Side chain changes in a minibinder against a bacterial winged helix-turn-helix transcriptional regulator

Target regulator: MNQIEETTLNVTEFQLVEFQKLIARLFQCCQDRMQYQSDRFKLPDAELRCILSFEDERYLTPKNIASRMNVGKSRVTKIISGLEEKKLIQRIKDPEDSRIYLISLTNAGKKKVLKIKQFHDDIHEKILLQVNQEQRKNMLANLDLLKACMEAGKEMMK

Starting minibinder, 71 residues: PPRITTPAARREARRIILEALRAAEEAGTPEAIEAALSRVRELRSRMSRDAAEEIVAVPQRQLLAMLRALR

In silico complex, binder last:
């Protein structure tokens, strides 16, 4: 009986439906967390994502930010204005072209980023603590595989 | 000198700028930083404002900050 080989070669309807359900549920969980952290840190999600997008960079331009966030120029302008009003970022003129400016985090912005990163670490640690070490290794390996499959699918849409 | 307009020319400009920044960071001298700035300004003069904003403005600011910290 070669049922195992046939099921390995063919994607079943159960597998397809369950994969789609799992992806949708994971996305919803991420969205719920984003709303919770937006409320907790009193920042619209887009502004919160913006200050996190600096990572270790000292400076970014609006164009750099737009690219990192995959949003348009007008959206970035609104995000930068909101953050500047909250004194979490500052503008610096480009000395070579006054129509270009750079953005950097203020000290308040850096402190806010640190608190948000600590919140992320706390949540992710709590998630990982729900499983043992062997399960963590398997989970990470399967997530890495899923990531690779999704990247391959993305290249096919090009 | 030719303008930097194509994707390939922009990729090469990025590579040159990153190398200049790395070399200036490793040397840590005002002279090395000034040499890097000269190279970066030359590249900037050959590209559009949009390309400069995307590729050059940040590294150039970093080099200026490094130079200011040494003086």
């Amino acid at each position: 009986m070669n049922q195992i080989e046939e099921t390995t070669l063919n994607v079943t309807e159960f597998q397809l439906v369950e994969f789609q359900k799992l992806i949708a549920r994971l996305f919803q969980c991420c969205q719920d967390r984003m709303q919770y952290q937006s409320d907790r840190f009193k920042l619209p999600d887009a502004e919160l994502r913006c200050i996190l997008s600096f990572e270790d960079e000292r400076y970014l331009t609006p164009k750099n930010i737009a690219s990192r966030m995959n949003v348009g120029k007008s959206r970035v302008t609104k995000i930068i204005s909101g953050l500047e009003e909250k004194k979490l970022i500052q503008r610096i003129k480009d000395p070579e072209d006054s129509r270009i400016y750079l953005i950097s985090l203020t000290n308040a912005g850096k402190k806010k980023v640190l608190k948000i990163k600590q919140f992320h670490d706390d949540i992710h640690e709590k998630i990982l603590l729900q499983v043992n070490q062997e399960q963590r290794k398997n989970m990470l390996a399967n997530l890495d595989l899923l990531k690779a499959c999704m990247e391959a699918g993305k290249e096919m849409m090009k | 000198p030719p303008r930097i307009t194509t994707p390939a020319a922009r990729r090469e400009a990025r590579r040159i700028i990153l190398e200049a920044l790395r070399a200036a960071e490793e040397a840590g001298t005002p002279e090395a930083i000034e040499a890097a700035l000269s190279r970066v300004r030359e590249l900037r003069s050959r590209m559009s404002r949009d390309a400069a904003e995307e590729i050059v403005a940040v590294p150039q600011r970093q080099l200026l900050a490094m130079l200011r910290a040494l003086r």

The site on the target had two main parts. One ran from E57 to N64, through a loop and into a helix. The other ran from I92 to L102, where two strands flanked a loop carrying the acidic D94, E96 and D97, along with R99 and I100.

From helix 2 of the starting binder, R41 and R44 formed salt bridges with target E96 and D94, respectively. Helix 3 supplied the other contacts through R49, E53, E54, V58 and R61. All structures and outcomes here came from computation, and none was measured experimentally. Each variant was made from and compared with the template, meaning the best binder up to that point.

1. R44N ranked worse than the starting design. In helix 2, the arginine had paired with target D94 and rested against target E96, whereas the asparagine variant could not be placed reliably on the target. Asparagine is short and neutral, so it probably lacked both the reach and the charge to engage this acidic loop.

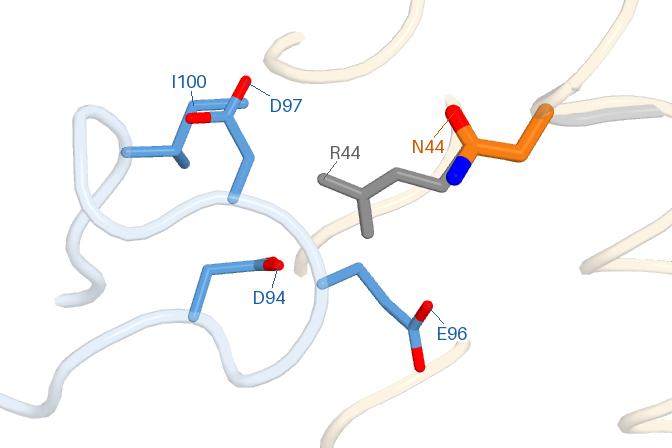
R44N overlaid on the template's pose near target D94, E96, D97 and I100, with the old side chain gray, the new one orange and target residues blue. These views use one predicted model apiece and draw its polar contacts as dashes; only those that persist from model to model count as bonds in the text.

2. E54R left the ranking about where it was, and the template stayed. Like the glutamate, this helix 3 arginine lay against target K63 and made a backbone hydrogen bond with target N64. Binder D50 gained a salt bridge to target K63, while binder E53 lost its hydrogen bond to that lysine's backbone. The charge reversal may have been tolerated because these shifts offset each other.

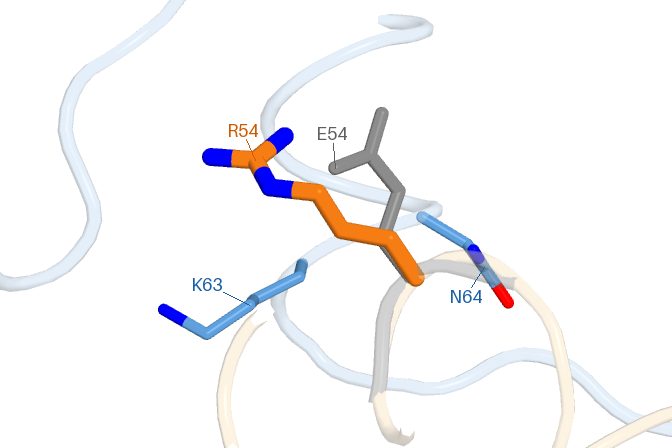
E54R beside target K63 and N64.

3. E54S and V58L together were predicted to bind worse. Binder E54 had contacted target K63 and N64, and V58, a turn further along helix 3, had sat against target Y59 and L60. No dependable model of the new complex emerged. Serine may have offered too little surface, or leucine may have fitted poorly in the valine's space, but neither change was tested alone.

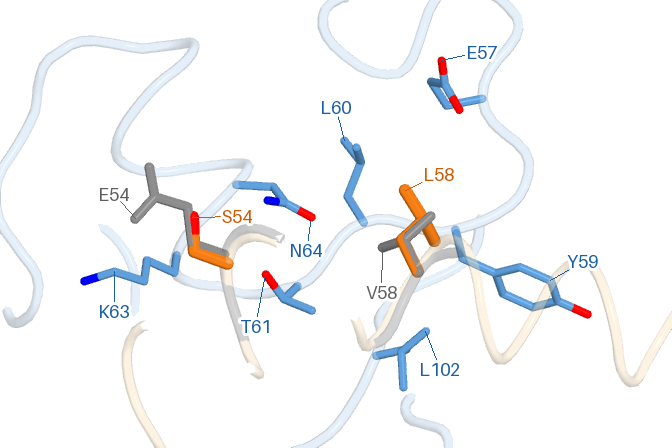
E54S and V58L overlaid on the template's pose, with target Y59, L60, K63 and N64 among the residues drawn.

4. Combining E54W with A65D gave a better ranking, and this variant became the template. The tryptophan lay against target K63 and S67. Further along helix 3, A65 had only grazed target R58 and Y59, but the aspartate formed a salt bridge with the former and both hydrogen bonded to and packed against the latter. Elsewhere, binder D50 paired with target K63 and binder Q60 hydrogen bonded to target E96, while binder E53 lost its bond to the target K63 backbone. An acid suits a site offering an arginine and a tyrosine hydroxyl, although this comparison could not divide the credit between the changes.

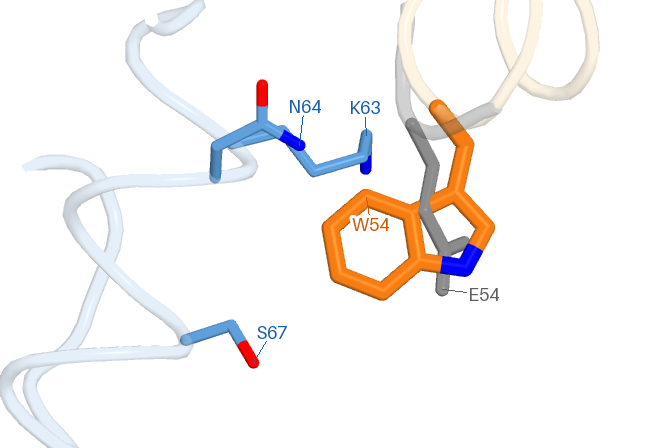
E54W with target K63, N64 and S67.

5. E53I ranked far worse than the new template. The glutamate had nestled among target T61, K63 and I100, touching both parts of the site, and with isoleucine the binder found no convincing placement. A branched, nonpolar side chain was probably a poor match for a spot bordered by a threonine and a lysine.

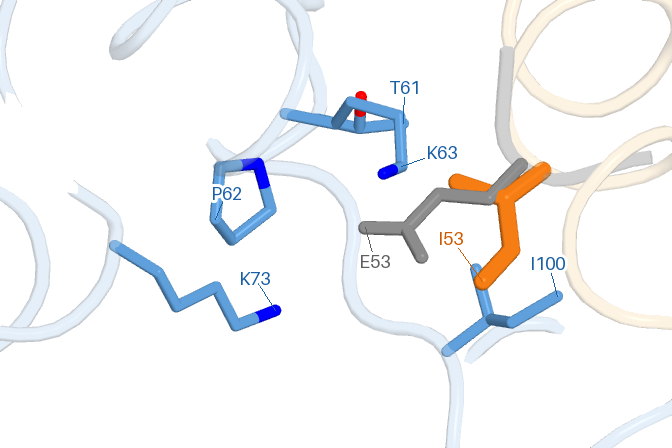
E53I overlaid on the template's pose among target T61, P62, K63, K73 and I100.

6. W54N made no real difference to the ranking, so the template kept its tryptophan. The asparagine only brushed target K63 and gave up the contact with target S67, while binder R44 gained a salt bridge to target E96. This suggested that the large ring was dispensable and, indirectly, that D65 had mattered more in variant 4.

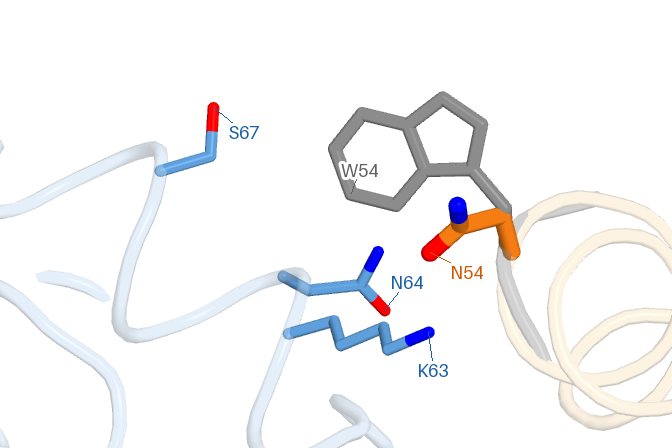
W54N next to target K63, N64 and S67.

7. With E53Y, predicted binding was far worse. The glutamate's packing against target T61, K63 and I100 gave way to a complex too uncertain to interpret. Tyrosine can hydrogen bond, but its rigid, uncharged ring apparently could not stand in for a flexible acid here.

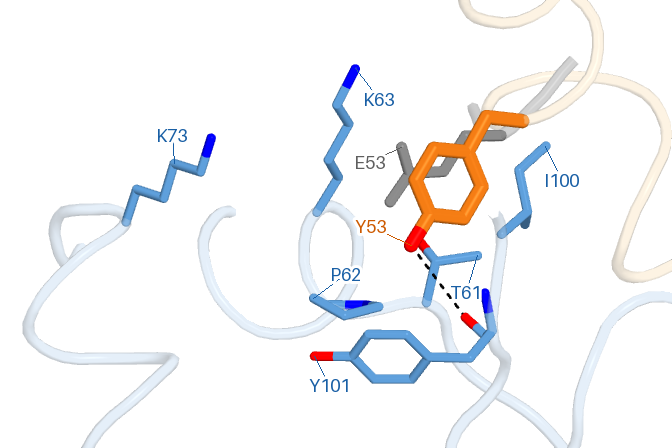
E53Y among target T61, P62, K63, K73, I100 and Y101.

8. R49E ranked worse. Near the start of helix 3, the arginine had lain against target D97, R99 and I100, despite sharing a positive charge with R99. The glutamate formed a salt bridge with target R99 and still touched I100, but it brought a negative charge close to target D97. In a loop dominated by acids, the new repulsion plausibly cost more than the new pairing returned.

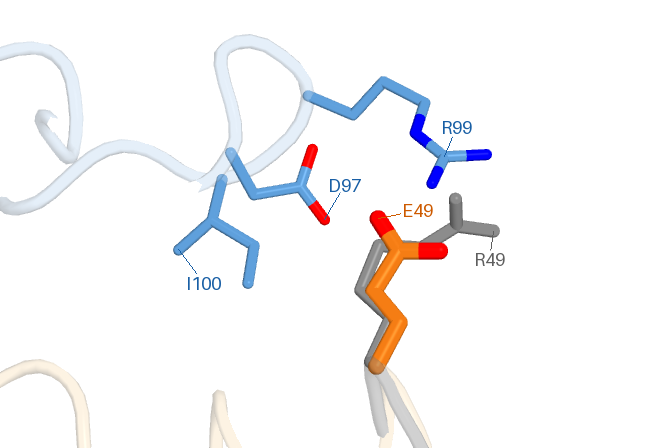
R49E facing target D97, R99 and I100.

9. The R44Y variant was predicted to bind far worse. It had no trustworthy bound arrangement to compare with the arginine's contacts at target D94 and E96. Tyrosine is much larger than the asparagine tried earlier, so size alone seemed unable to replace the salt bridge.

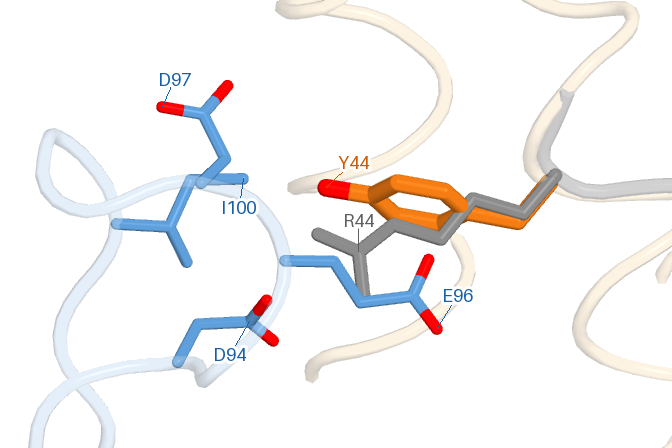
R44Y overlaid on the template's pose near target D94, E96, D97 and I100.

10. Making D50A and E53Q together produced a far worse ranking. In the template, binder D50 had formed a salt bridge with target K63, and binder E53 had touched that same lysine as well as target T61 and I100. The variant could not be positioned with confidence. Removing both negative charges beside the lysine was a likely cause, though the pair did not show what each change cost.

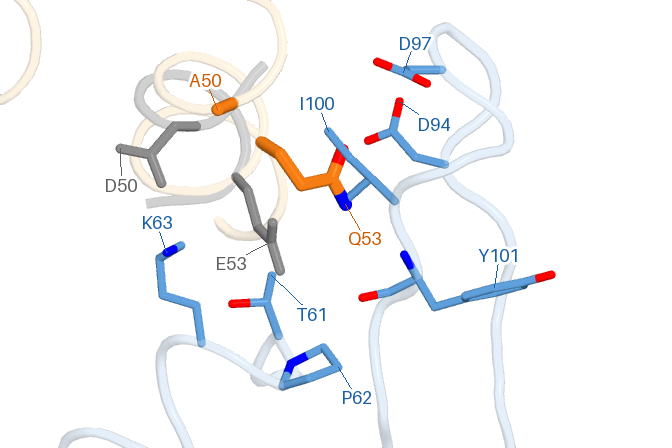
D50A and E53Q overlaid on the template's pose, with target residues including T61, K63 and I100.

11. R49I came out far worse in the ranking. The arginine had stretched along target D97, R99 and I100, and no reliable placement was found once isoleucine replaced it. Because glutamate had done less harm, this position appeared to favor a long, flexible side chain with a polar end, even at the price of a nearby like charge.

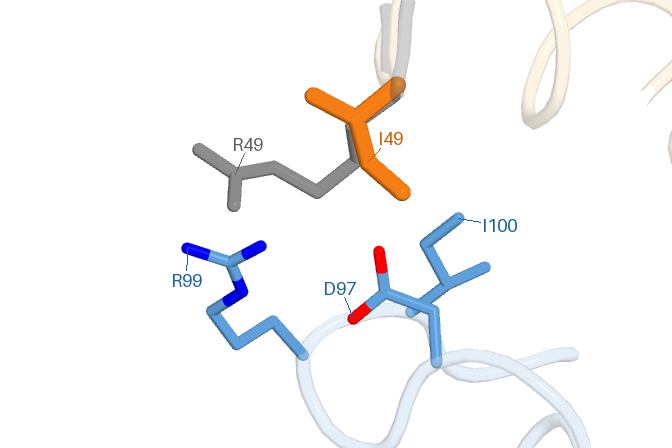
R49I overlaid on the template's pose beside target D97, R99 and I100.

12. E53Q on its own ranked worse. The glutamine still lay against target K63 and I100 and made a backbone hydrogen bond with target T61, but it no longer packed against that threonine, and binder Q60 lost its hydrogen bond to target E96. Keeping glutamate's shape seemed to preserve the binding mode, with the remaining penalty pointing to the missing charge. The steeper fall in variant 10 implied that D50 contributed too, at least alongside Q53.

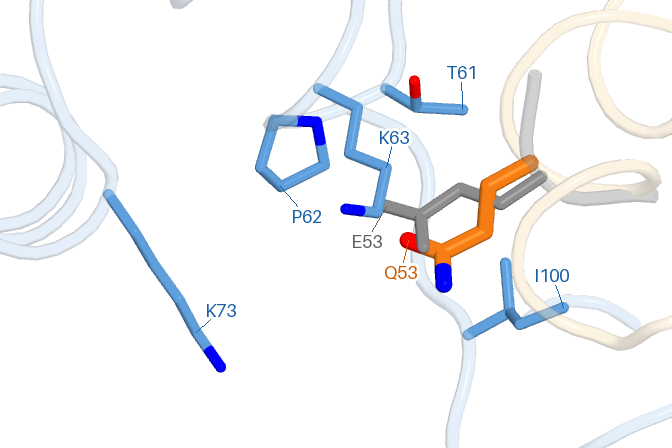
E53Q with target T61, P62, K63, K73 and I100.

13. For R44V, the prediction was far worse binding. Valine could hardly reproduce the arginine's salt bridge to target D94 or its reach to E96, and the model settled on no clear complex. Polar, aromatic and aliphatic replacements had now all fallen short, consistent with a need for a long, positively charged side chain.

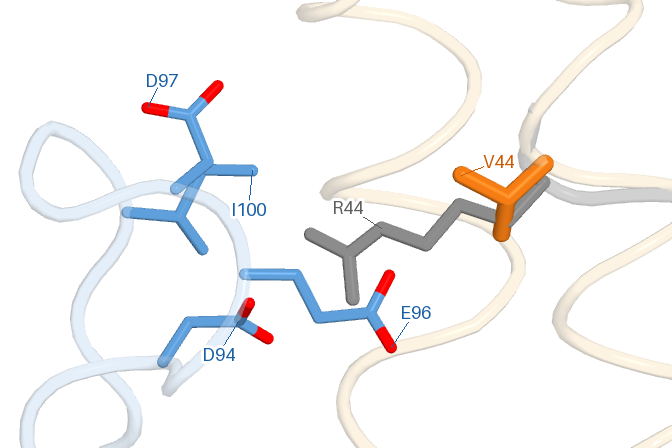
R44V overlaid on the template's pose near target D94, E96, D97 and I100.

14. R61Y ranked better and was carried forward with W54 and D65. The helix 3 arginine had leaned on target Y59 and L102 without forming a salt bridge. Tyrosine kept those contacts and also reached target I92 and P95, while binder D50 gained packing against target K63. An aromatic ring probably covered the largely nonpolar patch around position 61 better than a charged group could.

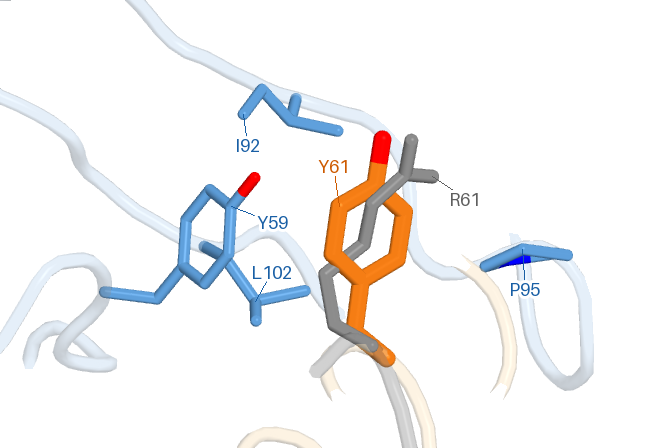
R61Y against target Y59, I92, P95 and L102.

15. W54E, which restored the starting residue, was predicted to bind better and became the template, retaining Y61 and D65. Both side chains at 54 touched target K63, with a backbone hydrogen bond to target N64 in each case. The glutamate gave up target S67, but binder E53 regained its hydrogen bond to the target K63 backbone. That bond may have helped, as may an acid near the lysine, although the neutral result for E54R argued against a simple charge rule.

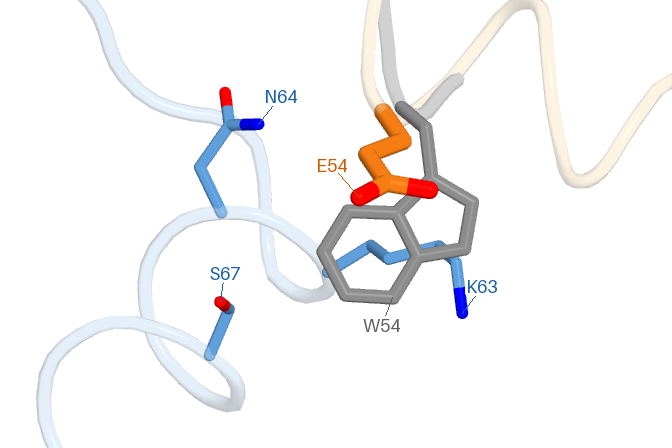
W54E beside target K63, N64 and S67.

16. A57M ranked far worse and was not kept. The helix 3 alanine had made only light contact with target T61, D94, I100 and L102, and methionine pressed against the last three. Binder R44 gained a salt bridge to target E96, and binder Y61 a hydrogen bond to target D94. However, binder E53 and Q60 lost their packing against target I100 and E96, respectively, and binder E54 lost its backbone bond with target N64. The larger side chain probably acted as a wedge, shifting the helix away from its other contacts.

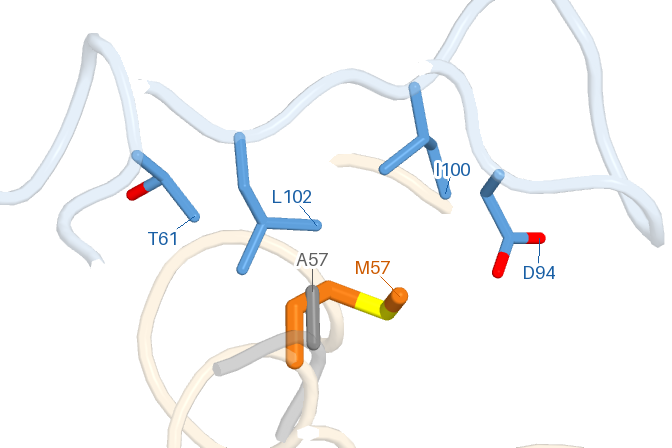
A57M among target T61, D94, I100 and L102.

The best design was variant 15, which differed from the start only by R61Y and A65D. It ranked far better than the starting binder, and its interface was predicted with confidence.

Final sequence: PPRITTPAARREARRIILEALRAAEEAGTPEAIEAALSRVRELRSRMSRDAAEEIVAVPQYQLLDMLRALR

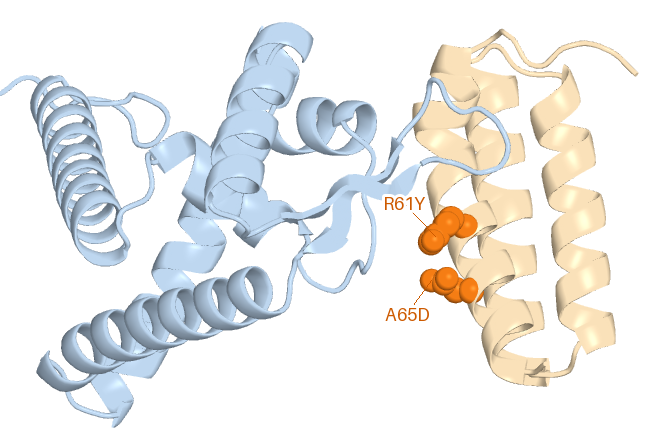
The whole final complex, with the target pale blue, the binder pale orange and the changed binder side chains Y61 and D65 as orange spheres.

Overall, the predictions favored a binder that matched the charge of each part of the site. Binder arginines at 41, 44 and 49 paired with target E96, D94 and D97, respectively, although R41 was never varied. Around target K63, acids at binder 50 and 53 were favored, and even glutamine could not fully replace E53. Binder position 54 was more forgiving, with glutamate preferred over tryptophan in the final setting.

Around target Y59, the favored binder had valine at 58, a tyrosine at 61 extending onto target I92, P95 and L102, and an aspartate at 65 beside target R58. The evidence for 58 and 65 came only from paired changes. Binder Q60 and Q62 added packing against target E96 and Y59, respectively. The predictions argued against neutral residues at binder 44 or 53, an acid or a branched hydrophobe at 49, and extra bulk at 57, where a small alanine appeared to let helix 3 sit close to the target.